# Fitting a minibinder to single-stranded DNA-binding protein

The starting design is a 94-residue minibinder that cannot be placed with confidence on its target, single-stranded DNA-binding protein. All structures and changes in binding described here come from computation, not measurement.

Target sequence: MTTRIPVTIEGNLTSDPEHGNAESGNEYARFTVAVNDRRLNETTNRWEDVGTVFHRVVVFNQQSRHVADSLRKGDSVIVAGDLRFGTYVDKETGQSRETRDIVADNVGASLKFSDVIVDRSPKANGPAADASGPIATPASYAGAELSR

Starting binder: GLDKTKEDVRELIDEAAELPDNKPAELKVFGEDEDGNGLLYNVFIMKSGDSFAVFIFKFVPDDDGIPFWQEPFIKTLKSEEEALDYVAKILGIQ

Predicted starting complex, target first:
Amino acid sequence: MTTRIPVTIEGNLTSDPEHGNAESGNEYARFTVAVNDRRLNETTNRWEDVGTVFHRVVVFNQQSRHVADSLRKGDSVIVAGDLRFGTYVDKETGQSRETRDIVADNVGASLKFSDVIVDRSPKANGPAADASGPIATPASYAGAELSR
Amino acid sequence: GLDKTKEDVRELIDEAAELPDNKPAELKVFGEDEDGNGLLYNVFIMKSGDSFAVFIFKFVPDDDGIPFWQEPFIKTLKSEEEALDYVAKILGIQ
């Protein structure tokens, strides 16, 4: 049984995202987010680092391509998704172990520490006779529908 | 052997069928290979129109005992029964 726990985390990528796809066009991206945990020490009234927690994240299909094209090791992100747990017994030690990962609904570049360039280009409505215009944009289909 | 059955996969597919398109249901599967080494699979299934997209990620320990992801099995199936058969075949379960 897998319990769905909605979470929002923020942190930094520990490596470039792994991106893969199949012939059918289904794709994924995987990455790990390092989250520094801090606590207010009520005795000293100062914030303390408690440690780093690592979250494995998977994202599917169209967003996975955006992640792979946009994010790199060290980038600061916010991830909203479902935290999933499993348990198994380690054969070598006999100890119960837990696995956890986040299945992302939404991955965003964080503006907390760095500027972010957002692609605001509109989709071209037809043959681009003037593709060099300052408001011209890379292709994203804006017309009748855009599901590409 | 593995700690999940074909009925567990059927429950996963039923869950996926009730979720929005492209939102995955997940099943974690644990067991051992023929040499007794631990195996971990994450199985994701999502509805895509009338079809089901299946992603199966296999993890094995490296020399440090930390699991790492291997190249996944990915396939789109046209029905719940085909998706069930595919997952069962890849995992080797009944």

Each trial makes one or more substitutions in the best design so far, and only the binder is changed.

## The binder's first two strands

What does tyrosine in place of Phe44 do on the second strand, where the phenylalanine has no reliably known partners? Computed binding goes up sharply, and the substitution is kept. The binder now takes a definite position, with Tyr44 against target Val58, Phe60 and Val103. An aromatic ring suits this hydrophobic patch, but both residues have one, and the contacts do not explain why the added hydroxyl helps.

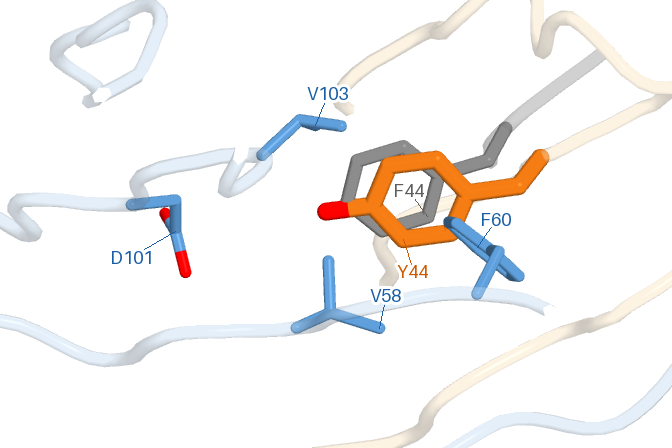
Tyrosine (orange) in place of Phe44 (gray), with target Val58, Phe60, Asp101 and Val103 in blue. Here and below, any dashes link polar atoms that lie close in one sampled model; the text counts only contacts that most of the models share.

Gly38, on the same strand, makes no lasting contact with the target, so how does isoleucine fare in its place? It is predicted to strengthen binding and is carried forward. Ile38 rests against target Tyr88, probably giving that ring a nonpolar partner that glycine, with no side chain, cannot supply.

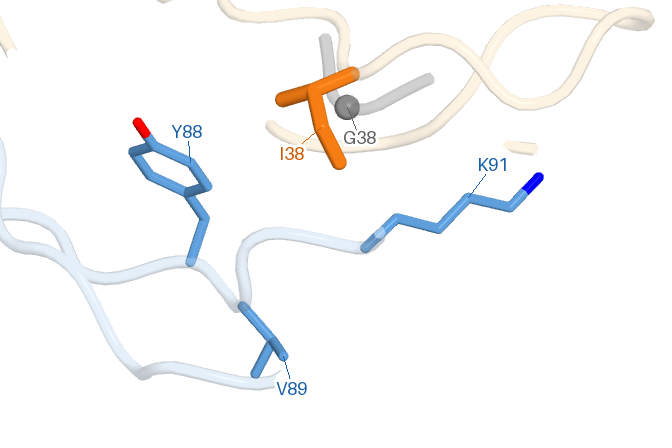
Isoleucine in place of Gly38, with target Tyr88, Val89 and Lys91.

What about glutamate in place of Phe30, a first-strand residue lying against target Gly86 and Tyr88? Computed binding goes down, so Phe30 stays. Glu30 still reaches the tyrosine but leaves the glycine, and hydrogen bonds rearrange elsewhere, with binder Lys28 losing its bond to target Thr99. A broad ring likely covers this surface better than a carboxylate that prefers water.

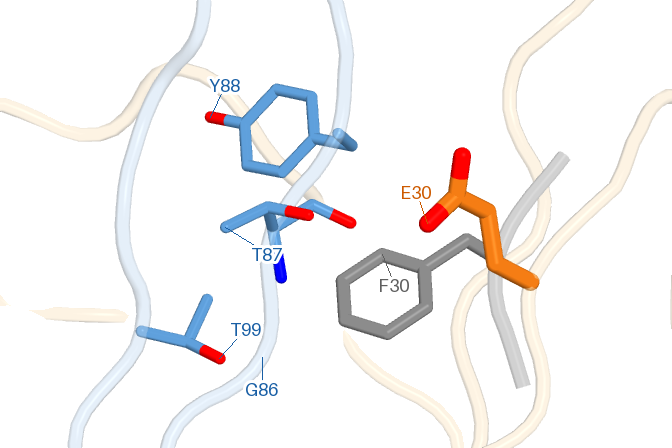
Glutamate in place of Phe30, with target Gly86, Thr87, Tyr88 and Thr99.

What follows from combining phenylalanine in place of Met46, glycine in place of Ser48 and leucine in place of Trp69? Met46 touches target Asn26 and Phe60, Ser48 hydrogen-bonds to that asparagine, and Trp69 reaches from a loop to target Arg30 and Arg56. Computed binding goes up, and all three join the best design so far.

Phe46 keeps the methionine's partners and adds target Asn61, while Gly48 and Leu69 have no stable contacts. Elsewhere, binder Leu40 meets target Thr99, binder Asp64 meets target Phe54, and binder Asp62 forms a salt bridge with target Arg97, though some contacts lapse, including that of Tyr44 with target Val58. The new ring may fill its site better, but no single substitution can take the credit.

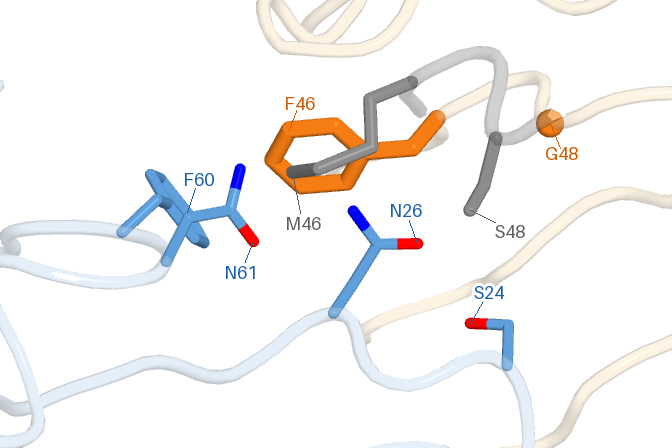
Phenylalanine in place of Met46 and glycine in place of Ser48, with target Ser24, Asn26, Phe60 and Asn61.

## Across the face of the sheet

How does the sheet respond to tyrosine in place of Glu32 and tryptophan in place of both Tyr44 and Phe57? Glu32 touches target Lys91, Tyr44 meets target Phe60, and Phe57 lies on target Tyr28 and Arg30. The set is predicted to weaken binding greatly and is dropped. The binder can no longer be placed reliably. Larger side chains may crowd the interface, though their individual effects are unknown.

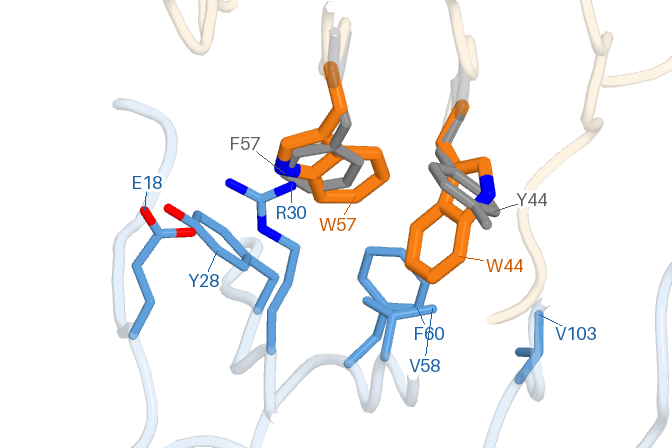
Tryptophan in place of Phe57 and Tyr44, overlaid on the earlier pose, with target Tyr28, Arg30, Val58 and Phe60.

What happens with phenylalanine in place of Glu26, serine in place of Pro72 and alanine in place of Ile74? Glu26 forms a salt bridge with target Arg84, Pro72 touches target Tyr28, and Ile74, on the fourth strand, covers target Ala22 and Tyr28. Computed binding goes down steeply, and none is kept. No dependable arrangement emerges. Losing the charge pair, thinning the nonpolar cover over the tyrosine, or both could be responsible.

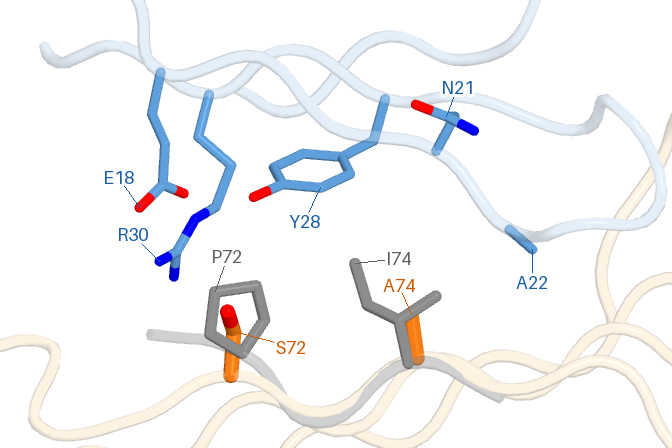
Alanine in place of Ile74 and serine in place of Pro72, overlaid on the earlier pose, with target Asn21, Ala22 and Tyr28.

And leucine in place of Glu26, with glycine in place of Asn42 and glutamate in place of Pro61? Glu26 pairs with target Arg84, Asn42 hydrogen-bonds to target Asp101, and Pro61, in a loop, only grazes target Tyr88 and Arg97. Predicted binding weakens markedly, so the variant is set aside. Its position on the target is uncertain. Neither leucine nor glycine can make the old polar links, and glycine may also loosen the second strand, but the trial cannot separate these effects from the proline's loss.

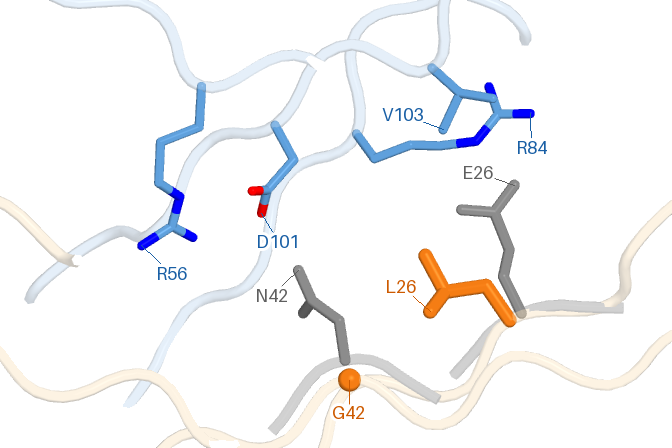
Leucine in place of Glu26 and glycine in place of Asn42, overlaid on the earlier pose, with target Arg56, Arg84, Asp101 and Val103.

## The loop at position 68 and the sheet's contacts

What is the effect of glutamate in place of Phe68, a loop residue resting on target Glu18, Arg30 and Phe31? Computed binding goes down a long way, and Phe68 remains. Glu68 finds no lasting partner. The sheet gains some packing, but binder Asp62 and Asp64 lose their hold on target Arg97 and Phe54. A negative charge may be unwelcome near target Glu18, or within a loop that is already acidic.

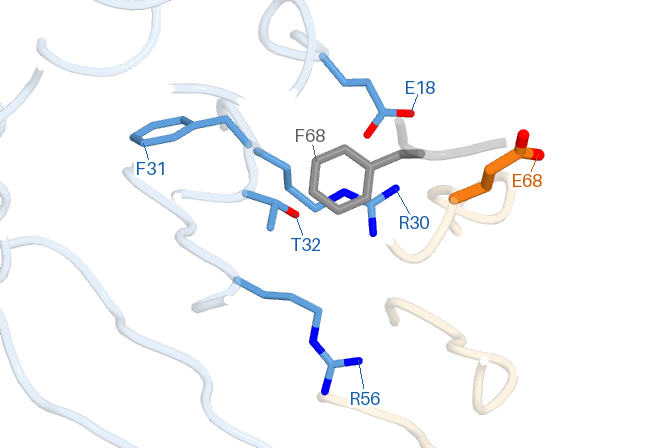
Glutamate in place of Phe68, with target Glu18, Arg30, Phe31, Thr32 and Arg56.

Does the shorter aspartate in place of Phe68 behave differently at that patch? It too is predicted to weaken binding, though less severely, and is not kept. Asp68 has no stable contact, and the same neighboring loop contacts disappear, despite a new salt bridge from binder Glu32 to target Lys91. The charge the two acids share is a plausible cause.

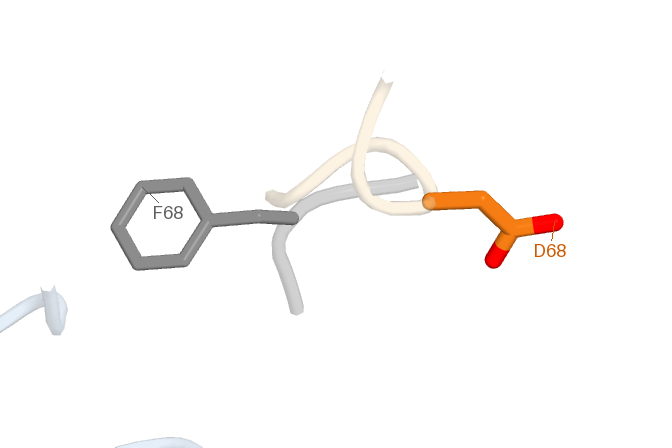
Aspartate in place of Phe68, with the earlier binder overlaid on the new pose and no target residue near enough to draw.

What does methionine in place of Lys28 do on the first strand? The lysine lies along target Arg84, Phe85 and Gly86, hydrogen-bonds to target Thr99 and forms a salt bridge with target Asp101, but it also sits near the like charge of target Arg56. Computed binding goes down sharply, so Lys28 stays. Met28 touches only target Gly86 and Thr99, and the binder shifts, bringing its Lys23 into salt bridges with target Asp82 and Asp105. The polar bonds of Lys28 apparently outweigh any repulsion.

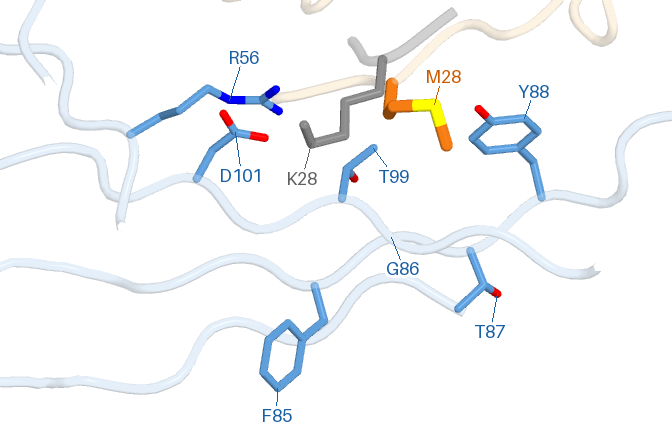
Methionine in place of Lys28, with target Arg56, Phe85, Gly86, Thr99 and Asp101.

How do threonine in place of Ile38, serine in place of Asn42 and glycine in place of Pro72 fare together? The old residues contact target Tyr88, Asp101 and Tyr28, respectively. The combination is predicted to weaken binding and is dropped. Thr38 still meets target Tyr88, but Ser42 and Gly72 lose their partners, and the binder moves, breaking the bond from its Lys28 to target Thr99. The smaller residues probably lack the reach, although no one of them can be singled out.

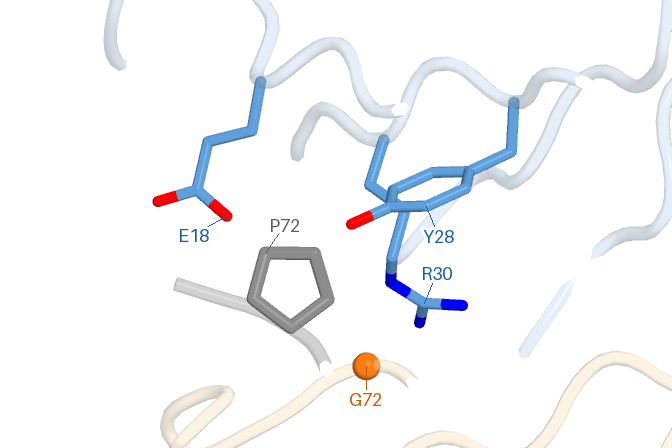
Glycine in place of Pro72, with target Glu18, Tyr28 and Arg30.

What of methionine in place of Phe68, the ring on target Glu18, Arg30 and Phe31? Computed binding is about unchanged, and the best design so far keeps its phenylalanine. Met68 makes no lasting contact. The binder shifts, gaining salt bridges from its Lys23 to target Asp82 and Asp105 while losing contacts with target Thr99 and between its Pro24 and target Phe60. These changes may roughly cancel.

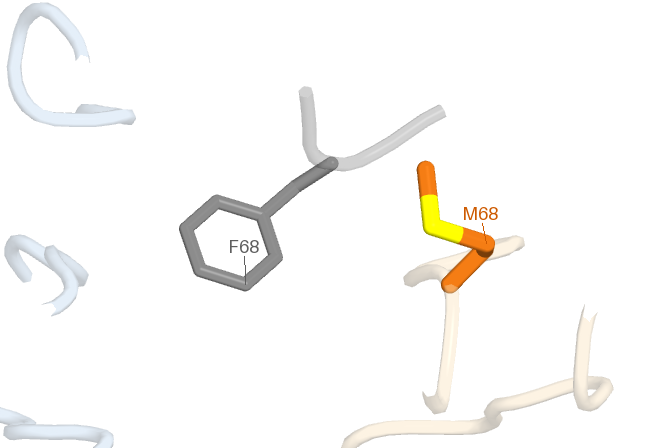
Methionine in place of Phe68, with the earlier binder overlaid on the new pose and no target residue within drawing range.

Would a branched side chain, leucine in place of Phe68, make a difference at the same site? Predicted binding stays roughly level, and Phe68 is retained. Leu68 also lacks a steady partner, and the binder shifts with a similar exchange of contacts. The ring's own packing therefore seems dispensable, which points again to charge as the trouble with the acids.

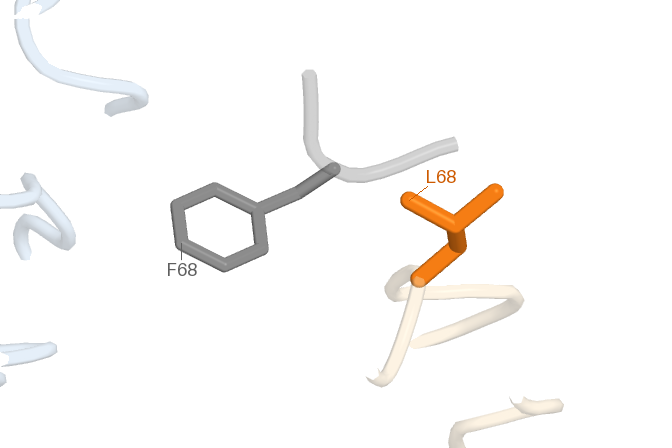
Leucine in place of Phe68, with the earlier binder overlaid on the new pose and no target residue close enough to show.

What if leucine in place of Phe68 comes with alanine in place of Phe30 and asparagine in place of Phe55? Besides the loop ring, this replaces one lying on target Tyr88 and one that spans target Ala22, Asn26 and Tyr28 from the third strand. Computed binding goes down heavily, and the set is discarded. The binder has no well-defined placement. Since Leu68 alone changes little, suspicion falls on the loss of one or both sheet rings, although the substitutions may interact.

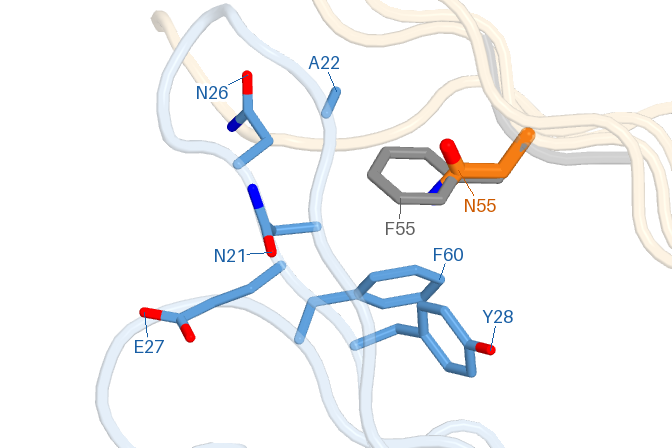
Asparagine in place of Phe55, overlaid on the earlier pose, with target Ala22, Asn26, Tyr28 and Phe60.

How does a positive charge, arginine in place of Phe68, fare where the ring meets target Glu18, Arg30 and Phe31? Computed binding holds about steady, and the substitution is not adopted. Arg68 settles on no partner. The binder shifts and gains the Lys23 salt bridges, while its Glu26 loses the one to target Arg84. This position appears to object to negative charge in particular.

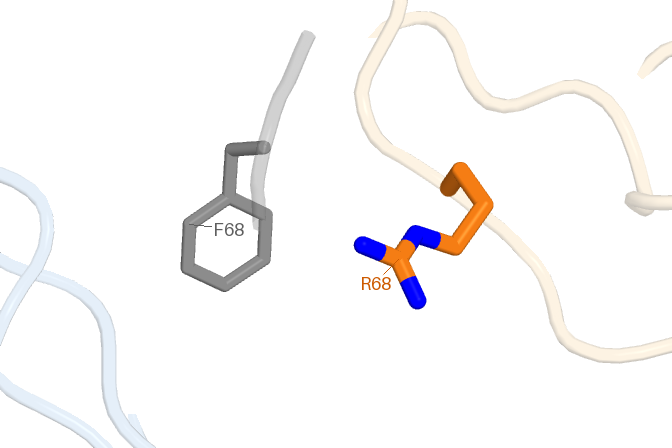
Arginine in place of Phe68, with the earlier binder overlaid on the new pose and no target residue near enough to appear.

## Around target Asn26

What comes of valine in place of Phe46, which touches target Asn26, Phe60 and Asn61? It is predicted to weaken binding greatly, so Phe46 stays. No trustworthy pose remains. Valine is hydrophobic and suits a strand, but it is probably too short to span a site that both methionine and phenylalanine reach.

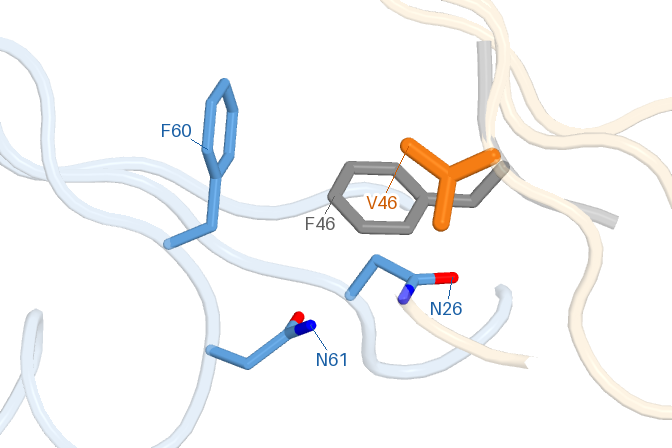
Valine in place of Phe46, overlaid on the earlier pose, with target Asn26, Phe60 and Asn61.

And valine in place of Ala53, which meets target Asn26 from the third strand? Computed binding goes down steeply, and Ala53 remains. The variant cannot be positioned with confidence, so there are no new contacts to inspect. One reasonable inference is that the space fits a methyl group but not a branched side chain.

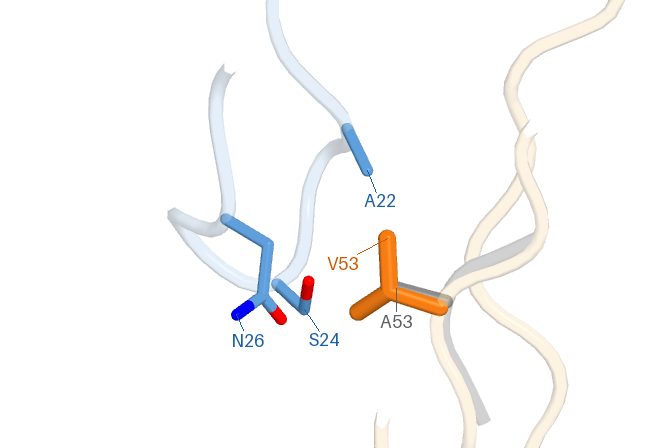
Valine in place of Ala53, overlaid on the earlier pose, with target Ala22, Ser24 and Asn26.

## The whole interface

The best design overall comes from the fourth trial. It carries Ile38, Tyr44, Phe46, Gly48 and Leu69, has a confidently modelled interface, and is predicted to bind far better than the start.

Its sequence: GLDKTKEDVRELIDEAAELPDNKPAELKVFGEDEDGNILLYNVYIFKGGDSFAVFIFKFVPDDDGIPFLQEPFIKTLKSEEEALDYVAKILGIQ

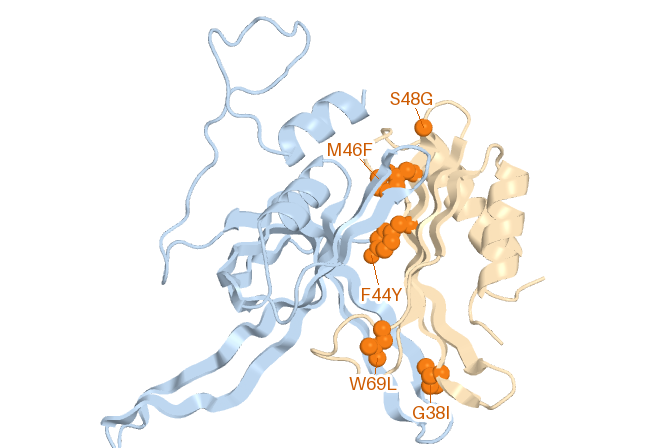
The whole final complex, with the target pale blue, the binder pale orange and side chains that differ from the start as orange spheres.

The predictions favor a binder sheet that covers the target's exposed aromatic rings with aromatic and nonpolar side chains. Binder Tyr44 and Phe46 meet target Phe60, and binder Phe30 and Ile38 meet target Tyr88, with each choice supported by a single substitution. Binder Phe55, Phe57, Pro72 and Ile74 surround target Tyr28, though the evidence for them comes only from combined changes.

Alongside this packing, the predictions favor matched polar partners. The clearest is binder Lys28, bonded to target Thr99 and Asp101. Combined trials also suggest keeping binder Glu26 opposite target Arg84 and binder Asn42 opposite target Asp101.

Near target Asn26, the preferred binder has a large side chain at position 46 and a small one at 53. Its loop position 68 is more forgiving, accepting phenylalanine, methionine, leucine or arginine with similar computed binding. The changes to avoid, by these predictions, are an acid at binder position 30 or 68, a nonpolar replacement for Lys28, valine at 46 or 53, and enlarging or trimming several contacting side chains at once.